# Mutations in a nanobody against a Rhizobium nuclear transport factor 2 family protein

The target is a nuclear transport factor 2 family protein from Rhizobium, and the binder is a 120-residue nanobody.

Target sequence: MTGSIAVTRATDRVIDDRPQRNKALAREAMTSLFQRHEVAAVERLYAPDYVQHNPSIPQGRDALKALVNNLPQDVYYEPGLTLAEGNFVAIHGRIRGWAESTQIVVDLFRVENGKLVEHWDVLQDEVPVAATLGGTAMFDPKEAEFRTETANTYTDTPRKQLRGRPSFRDLCWRRVMSTVFIEGHVN

Starting binder: QVQLQESGGGLVQAGGSLRLSCAASGSTRRAAAMDWDRQAPGKQRELVATINRFLFPKYADSVKGRFTISRDNAKNTVYLQMNSLKPEDTAVYYCNAEFRLPGNRYVSYWGQGTQVTVSS

The predicted pose of the binder on its target:
């Protein structure tokens, strides 16, 4: 947006920074709790009555504080691609120490009044890039940053690279693994 | 590989208490769950209590409020505090550790069991 006159016209709208604020809030929550293990962030960032959908975690802030206080020292979260729409945020990330193997996680949050009010996640075991059928890493935060930084302000994000046709072998393997499974929340 | 050894069983009067312990020969820190199951004579084995690696417990309805599971990852030990015991709690109690492995595989390790007998 350039010029205040363009912002004040009937066809112009105020820049809504809510998606950026919501992304920042969700990323701060995940890094403060699961990278830095800072239990005080629970009361700072979460609503008192927030709703938890991870089947291994009870409802409420007290349960989340207990979880953070009992985290093994080697739990380490890395955020990657972060998306926001309306009151929702999704973060694609990697977490070490959460399960036996390192896992790729998508964390979903709903935000109200500057606080996290609801959380979901899905987790998948990380496969080393050398063992992937497509030759691509499951998580590479530098690549996600690069793609985000090279997108211009237009809406021509390169959709085709994200939806390209997989090989027949990849389709067979990926079809088994990508049948919409939410995996490993309990055990 | 983990070996589990239960202890603390015995004979107790109704209304009494016992504390079961389950010591592991190796690390159980990453076990997805540590469980206590029981099997009464002529009955199927049933889950009594489970505790995940974040120390959140869950209980069978029949023992809720009377039994408490706890887990000490530093000692590789899980406990079952049993209060207000009833004759229907009479069973062999088994400790179980369940590990989630890569590729959607699961491994469980069981102890040999310890007898709990509650007399009226």
């Amino acid at each position: 947006m350039t010029g205040s006159i363009a912002v004040t016209r009937a066809t112009d709208r105020v820049i809504d920074d809510r998606p950026q604020r919501n992304k920042a809030l969700a990323r701060e929550a995940m890094t403060s709790l699961f990278q830095r293990h800072e239990v005080a962030a629970v009361e700072r960032l979460y609503a008192p009555d927030y709703v938890q959908h991870n089947p291994s975690i009870p409802q409420g802030r007290d349960a989340l504080k207990a979880l953070v206080n009992n985290l093994p020292q080697d739990v380490y979260y890395e955020p990657g691609l972060t998306l926001a729409e309306g009151n929702f945020v999704a973060i694609h990330g990697r977490i070490r120490g959460w399960a036996e193997s390192t896992q790729i996680v998508v964390d979903l949050f709903r935000v109200e009044n500057g606080k996290l009010v609801e959380h979901w996640d899905v987790l998948q075991d990380e496969v080393p890039v050398a063992a992937t059928l497509g030759g691509t890493a499951m998580f590479d935060p530098k690549e996600a940053e690069f793609r985000t930084e090279t997108a211009n302000t237009y809406t021509d994000t390169p959709r085709k690279q994200l939806r390209g046709r997989p090989s027949f072998r990849d389709l067979c393997w990926r079809r088994v693994m990508s049948t919409v499974f939410i995996e490993g929340h309990v055990n | 590989q983990v070996q589990l050894q239960e202890s603390g069983g015995g004979l107790v009067q109704a209304g009494g208490s016992l504390r079961l312990s389950c010591a592991a020969s190796g690390s159980t820190r990453r076990a997805a769950a540590m469980d206590w199951d029981r099997q009464a004579p002529g009955k199927q084995r049933e889950l009594v209590a489970t505790i995940n690696r974040f120390l959140f417990p869950k209980y069978a309805d029949s023992v809720k409020g009377r039994f408490t599971i706890s887990r000490d990852n530093a000692k590789n030990t899980v406990y079952l505090q049993m209060n207000s015991l009833k004759p229907e709690d009479t069973a062999v109690y088994y400790c179980n550790a369940e590990f989630r492995l890569p590729g959607n595989r699961y491994v469980s390790y069981w102890g040999q069991g310890t007898q709990v007998t509650v007399s009226s």

Numbering is sequential along each chain, not by an antibody scheme. The target site spans a helical stretch from Ala63 to Asn70, loops around Ser56 to Pro58 and Gly97 to Glu100, and the strand residue Asp125. Of the binder's three recognition loops, CDR1 starts beside target Asp74 and Glu100, CDR2 meets the helix and neighboring loops, and CDR3 reaches target Asp125.

All structures are computed, and every binding outcome is a prediction from a modeled interface, not a measurement. Each mutant is built on and compared with the best design so far, called the template.

## Alanine 31 to valine and arginine 53 to tyrosine

Compared with the starting template, the binder carrying Val31 and Tyr53 shows a predicted gain in affinity. In CDR2, Arg53 lies against target Trp98 and hydrogen bonds to the Gly97 and Trp98 backbone, whereas Tyr53 only grazes target Pro72. Position 31 in CDR1 has no lasting contact either way.

Binder Arg30 now hydrogen bonds to the target Trp98 backbone and rests on Ala99, while binder Arg29 trades its salt bridge with target Asp74 for contact with Glu100. Removing Arg53 may free this loop for CDR1, although neither mutation is tested alone. Both are carried forward.

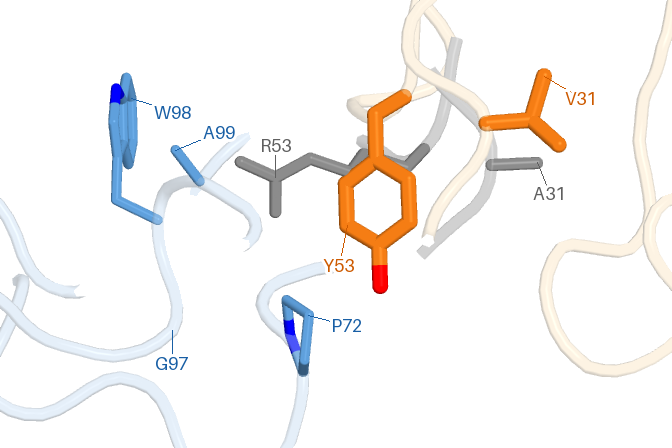
Arginine 53 to tyrosine and alanine 31 to valine near target Pro72 and Trp98, with old side chains gray, new ones orange and target residues blue. Throughout, dashed lines are the polar contacts of just the one model drawn; a bond that most other predictions lack is treated as absent in the text.

## Phenylalanine 56 to leucine and arginine 105 to glutamine

Put simply, Leu56 and Gln105 are predicted to make the binder stick far less tightly, and it cannot be placed reliably. Phe56 in CDR2 nestles among target Ile57, Pro58, Ala63 and Leu67, while Arg105 in CDR3 only brushes target Arg175. Leucine may be too small for that nonpolar patch. The template stands.

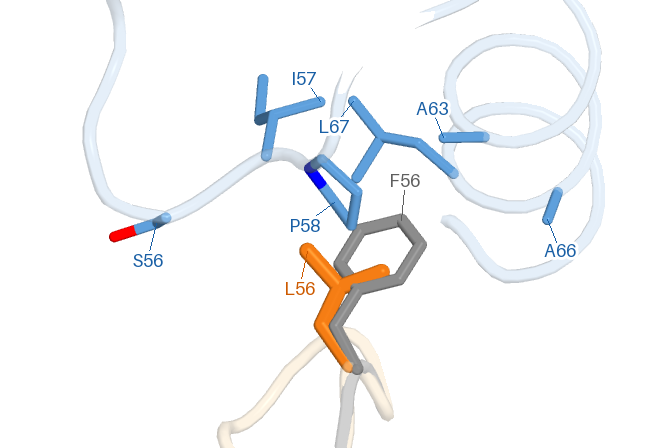
Phenylalanine 56 to leucine, overlaid on the template pose, with target Ile57, Pro58, Ala63 and Leu67.

## Arginine 30 to glycine and asparagine 52 to valine

The mutant with Gly30 and Val52 is probably a much worse binder, and its modeled position is uncertain. Arg30 hydrogen bonds to the target backbone from Gly97 to Ala99, and Asn52 in CDR2 does so at target Ser56. Neither replacement has a side chain that can make these bonds, which could explain the loss. Neither is kept.

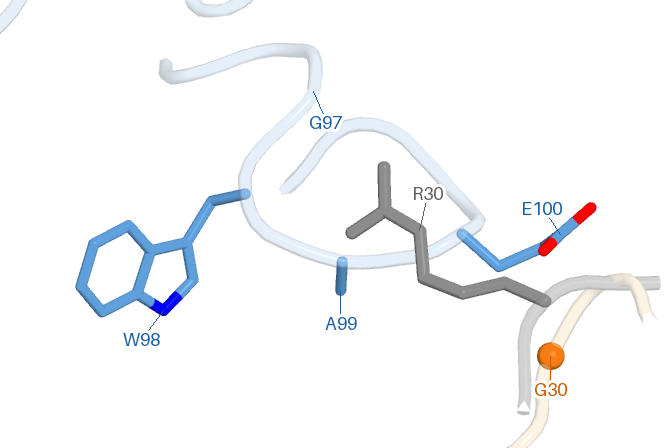
Arginine 30 to glycine, overlaid on the template pose, with target Gly97 to Glu100.

## Alanine 32 to tyrosine and glycine 103 to tyrosine

If tyrosine is introduced at both 32 and 103, predicted binding goes up. Ala32 in CDR1 has no stable contact, and Tyr32 lightly touches target Ser56. In CDR3, Tyr103 keeps the hydrogen bond that Gly103 makes through its backbone to target Asp125. The pose shifts, and binder Arg30 loses its backbone bond to target Glu100.

These contacts do not explain the gain, though replacing a flexible glycine might steady CDR3. This mutant becomes the template.

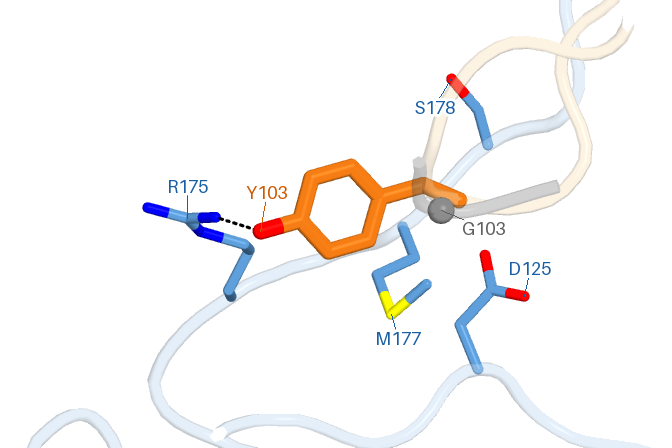
Glycine 103 to tyrosine, with target Asp125, Arg175, Met177 and Ser178.

## Phenylalanine 99 to valine and proline 102 to arginine

Given Val99 and Arg102, the mutant is expected to fall far short of the template, and no dependable pose emerges. Both positions lie in CDR3, where Phe99 has no regular target contact and Pro102 skims target Asp125. The aromatic ring or the rigid proline may instead support the loop's shape. The template is retained.

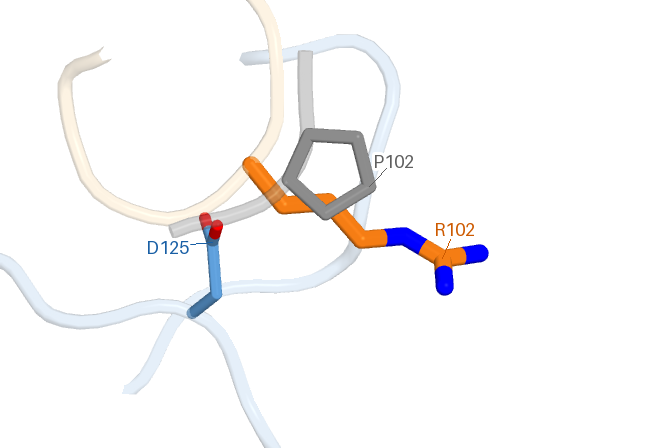
Proline 102 to arginine, overlaid on the template pose, with target Asp125.

## Tyrosine 32 to tryptophan and phenylalanine 56 to tyrosine

Relative to the template, the binder carrying Trp32 and Tyr56 shows a large predicted loss of affinity, with no trustworthy placement. Tyr32 only grazes target Ser56, but binder Phe56 sits against target Ile57, Pro58, Ala63, Ala66 and Leu67. A hydroxyl may suit that nonpolar patch poorly, or tryptophan may crowd position 32. Both are dropped.

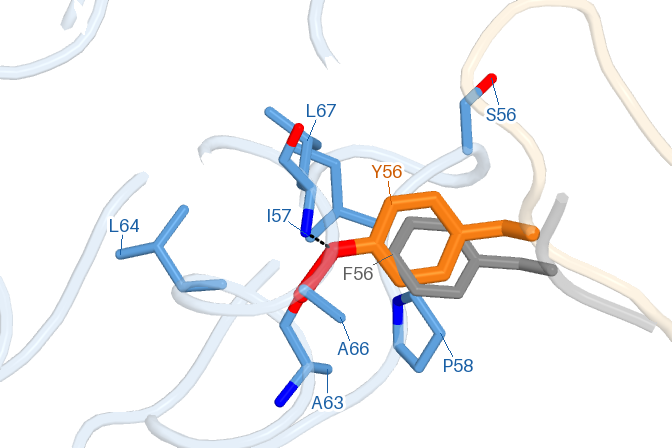
Phenylalanine 56 to tyrosine, with target Ile57, Pro58, Ala63, Ala66 and Leu67.

## Proline 102 to arginine and tyrosine 103 to glycine

In short, Arg102 and Gly103 make the modeled binder hold on much less tightly. The pose moves, and Arg102 brushes target Asp125 and Val127 without forming a salt bridge. Gly103 keeps the backbone bond to Asp125, and binder Tyr32 gains a hydrogen bond to target Ser56. The contacts leave the loss unexplained, but a looser CDR3 is plausible. The template stays.

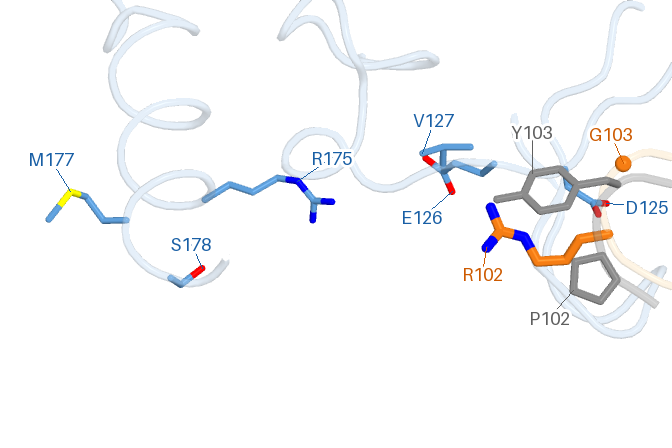
Tyrosine 103 to glycine and proline 102 to arginine, with target Asp125, Val127 and Arg175.

## Phenylalanine 99 to valine and tyrosine 103 to glycine

Val99 with Gly103 probably gives a far weaker binder, whose position is unresolved. Phe99 has no persistent target contact, and Tyr103 bonds to target Asp125 through its backbone, as glycine also can. Removing both rings may therefore act through loop shape. The pair is set aside.

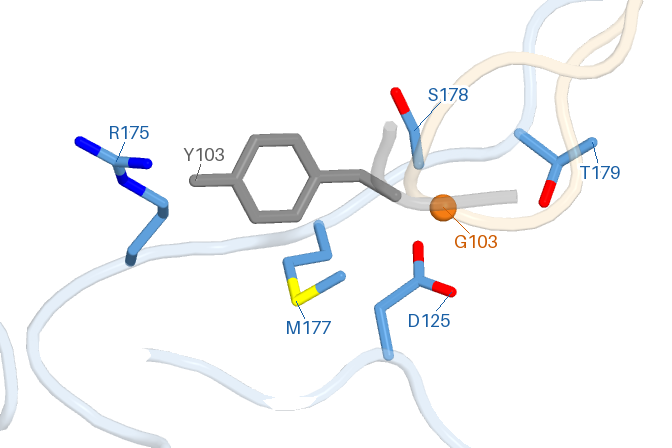
Tyrosine 103 to glycine, overlaid on the template pose, with target Asp125, Arg175 and Met177.

## Leucine 55 to isoleucine and proline 102 to arginine

With Ile55 and Arg102, computed binding drops sharply and the pose becomes unreliable. Leu55 in CDR2 rests against target Asn70, and isoleucine, which branches closer to the backbone, may fit differently. Arg102, replacing the proline beside target Asp125, also appears in earlier large losses, so either could be responsible. Neither is adopted.

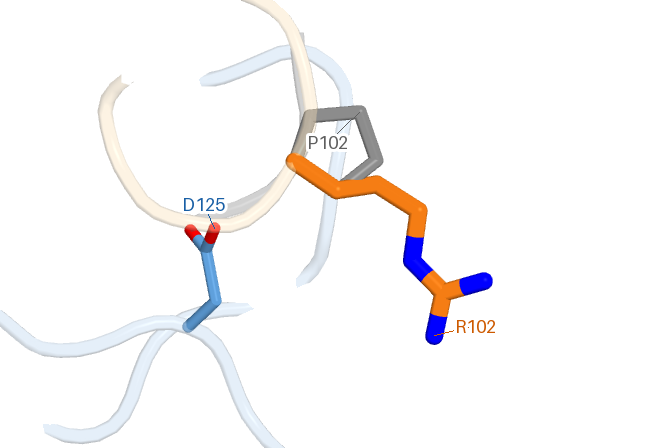
Proline 102 to arginine, overlaid on the template pose, with target Asp125.

## Phenylalanine 99 to valine and valine 107 to glutamate

Given Val99 and Glu107, the mutant is expected to bind far more weakly than the template. Neither CDR3 position holds a target contact before or after. The pose shifts, adding hydrogen bonds from the binder Arg30 backbone to target Glu100 and from binder Tyr32 to target Ser56. These do not account for the loss, which may arise within the loop. The template is unchanged.

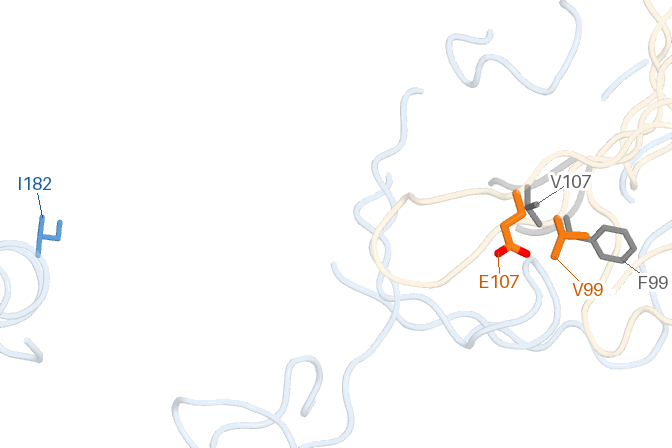
Valine 107 to glutamate and phenylalanine 99 to valine, with target Ile182.

## Arginine 29 to asparagine and phenylalanine 54 to glycine

Against the template, the binder carrying Asn29 and Gly54 shows a steep predicted fall in affinity and no settled pose. Arg29 forms a salt bridge with target Glu100, and Phe54 in CDR2 lies against target Leu67 and Trp98. The mutations remove both the charge and the ring, and either loss could matter. Both are discarded.

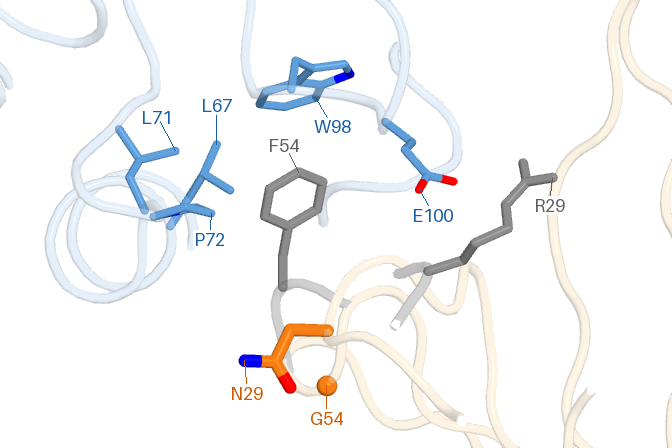
Phenylalanine 54 to glycine and arginine 29 to asparagine, overlaid on the template pose, with target Leu67, Trp98 and Glu100.

## Arginine 30 to asparagine and asparagine 104 to arginine

Simply put, Asn30 and Arg104 are predicted to loosen the binder's grip greatly, leaving its placement in doubt. Arg30 lies along target Ala99 and Glu100 and bonds to the Gly97 and Trp98 backbone, a reach that asparagine probably lacks. Asn104 in CDR3 only skims target Asp125, and an arginine there does not rescue the mutant. The template stands.

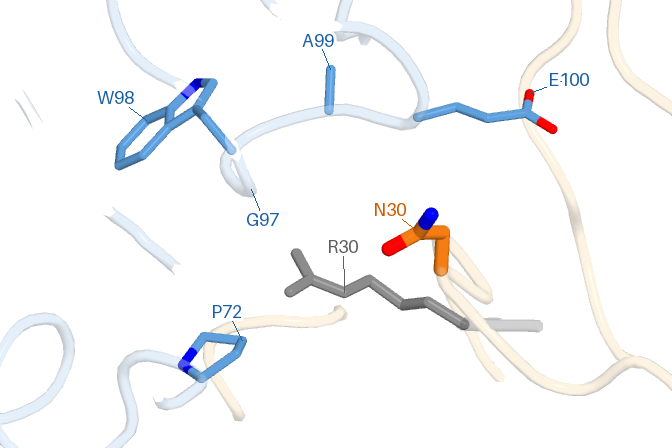
Arginine 30 to asparagine, with target Gly97 to Glu100.

## Tyrosine 103 to glycine and serine 108 to asparagine

The combination of Gly103 and Asn108 is probably a much poorer binder. In the shifted pose, position 103 goes from a backbone hydrogen bond to a glancing contact with target Asp125, and binder Arg100 loses its salt bridge to the same residue. Position 108 in CDR3 has no steady partner either way. A new bond from binder Tyr32 to target Ser56 apparently cannot compensate. Neither mutation is kept.

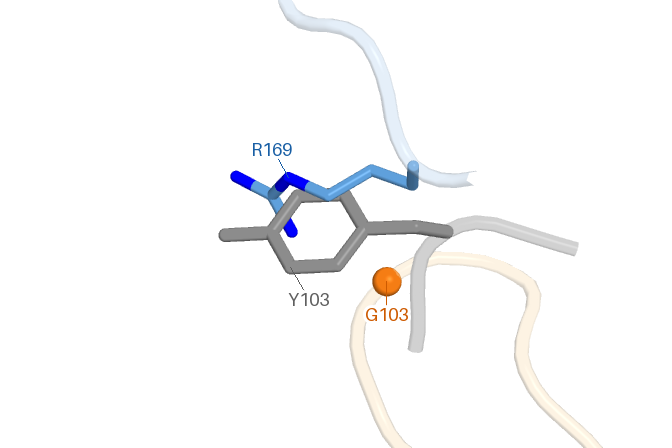
Tyrosine 103 to glycine, with the old binder overlaid on the new pose and target Arg169 drawn.

## Leucine 55 to valine and asparagine 104 to phenylalanine

If Val55 and Phe104 are introduced, predicted binding goes down steeply, with no credible pose. Valine may be too short to reach target Asn70 as Leu55 does, while phenylalanine puts a bulky nonpolar ring where Asn104 brushes the charged target Asp125. The template is retained.

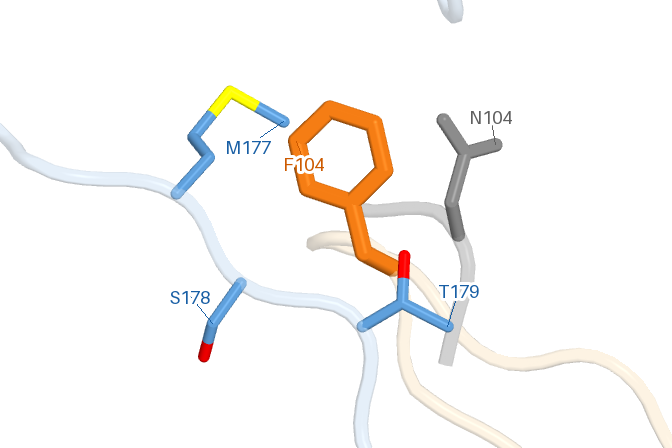
Asparagine 104 to phenylalanine, overlaid on the template pose, with target Met177, Ser178 and Thr179.

## Arginine 30 to valine and phenylalanine 56 to histidine

Given Val30 and His56, the mutant is expected to trail the template by far, and its position is indeterminate. Valine cannot reproduce the Arg30 side-chain bonds to the target Gly97 and Trp98 backbone. Histidine is smaller and more polar than Phe56, probably a poor match for the patch around target Ile57 and Leu67. Both are dropped.

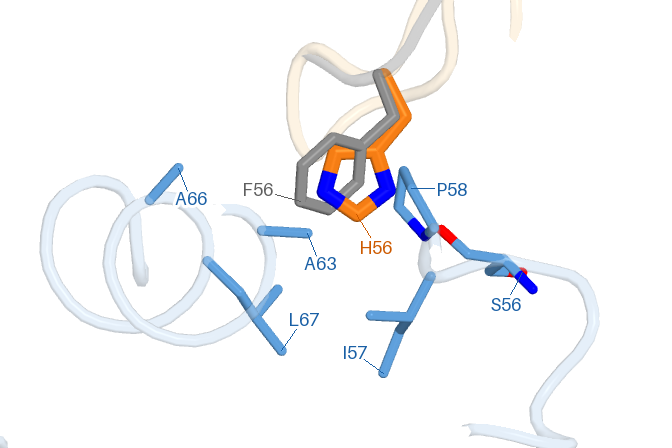
Phenylalanine 56 to histidine, overlaid on the template pose, with target Ile57, Pro58, Ala63 and Leu67.

## Tyrosine 53 to arginine and tyrosine 103 to glycine

Compared with the template, the binder carrying Arg53 and Gly103 shows a large computed loss of affinity and cannot be positioned with confidence. Both are starting residues, restored in place of the ring now resting on target Pro72 and the tyrosine whose backbone bonds to target Asp125. This suggests that at least one tyrosine contributes. The template stays.

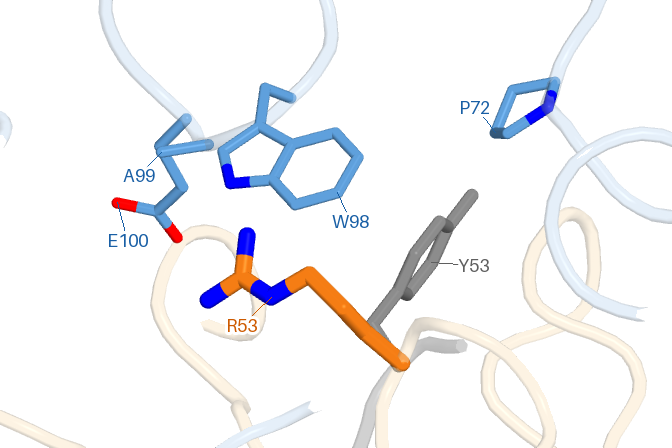
Tyrosine 53 to arginine, with target Pro72, Trp98, Ala99 and Glu100.

## Phenylalanine 56 to histidine and serine 108 to lysine

In plain terms, His56 and Lys108 make the modeled binder stick far less tightly, with an uncertain pose. Ser108 has no lasting target contact, so the likelier cause is a polar ring replacing Phe56 among target Ile57, Pro58, Ala63, Ala66 and Leu67. An effect of lysine is not excluded. Neither is adopted.

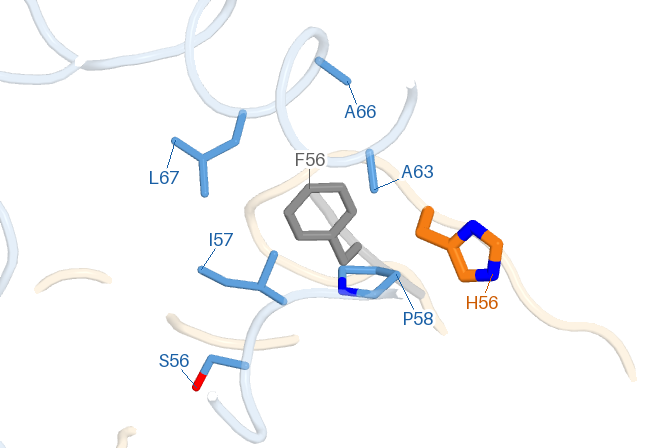
Phenylalanine 56 to histidine, with target Ile57, Pro58, Ala63, Ala66 and Leu67.

## What the target wants from a binder

The best design carries alanine 31 to valine, alanine 32 to tyrosine, arginine 53 to tyrosine and glycine 103 to tyrosine. It is predicted to bind far better than the start, with a moderately confident interface.

Final binder: QVQLQESGGGLVQAGGSLRLSCAASGSTRRVYAMDWDRQAPGKQRELVATINYFLFPKYADSVKGRFTISRDNAKNTVYLQMNSLKPEDTAVYYCNAEFRLPYNRYVSYWGQGTQVTVSS

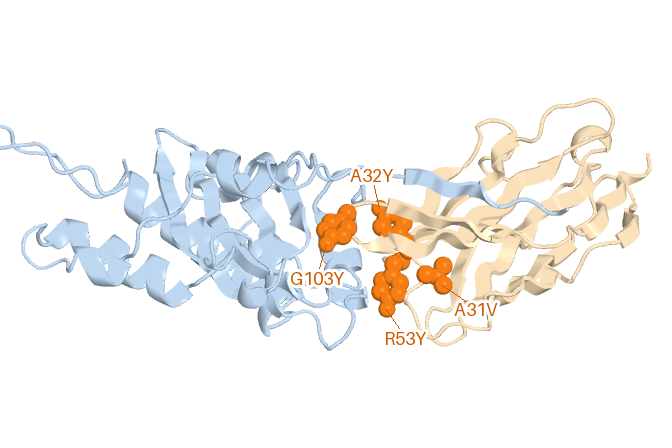
The final complex, target pale blue and binder pale orange, with side chains that differ from the start as orange spheres.

Because every mutant changes two positions, single-residue preferences remain inferences. In CDR2, the predictions favor large, mostly nonpolar side chains: Phe56 in the patch between target Ile57 and Leu67, Phe54 against target Leu67 and Trp98, Leu55 against target Asn70, and Tyr53 against target Pro72. Beside them, binder Asn52 supplies a hydrogen bond to the target Ser56 backbone.

In CDR1 they favor long, positive side chains, with Arg29 pairing with target Glu100 and Arg30 bonding to the target Gly97 and Trp98 backbone. In CDR3, Arg100 and the Tyr103 backbone hold target Asp125, perhaps supported by binder Phe99 and Pro102.

The predictions argue against smaller or more polar residues at binder position 56, shorter ones at 30, and valine or isoleucine at 55. They also disfavor mutants with valine at 99, arginine at 102 or a return to glycine at 103, even though the template side chains there make little direct contact.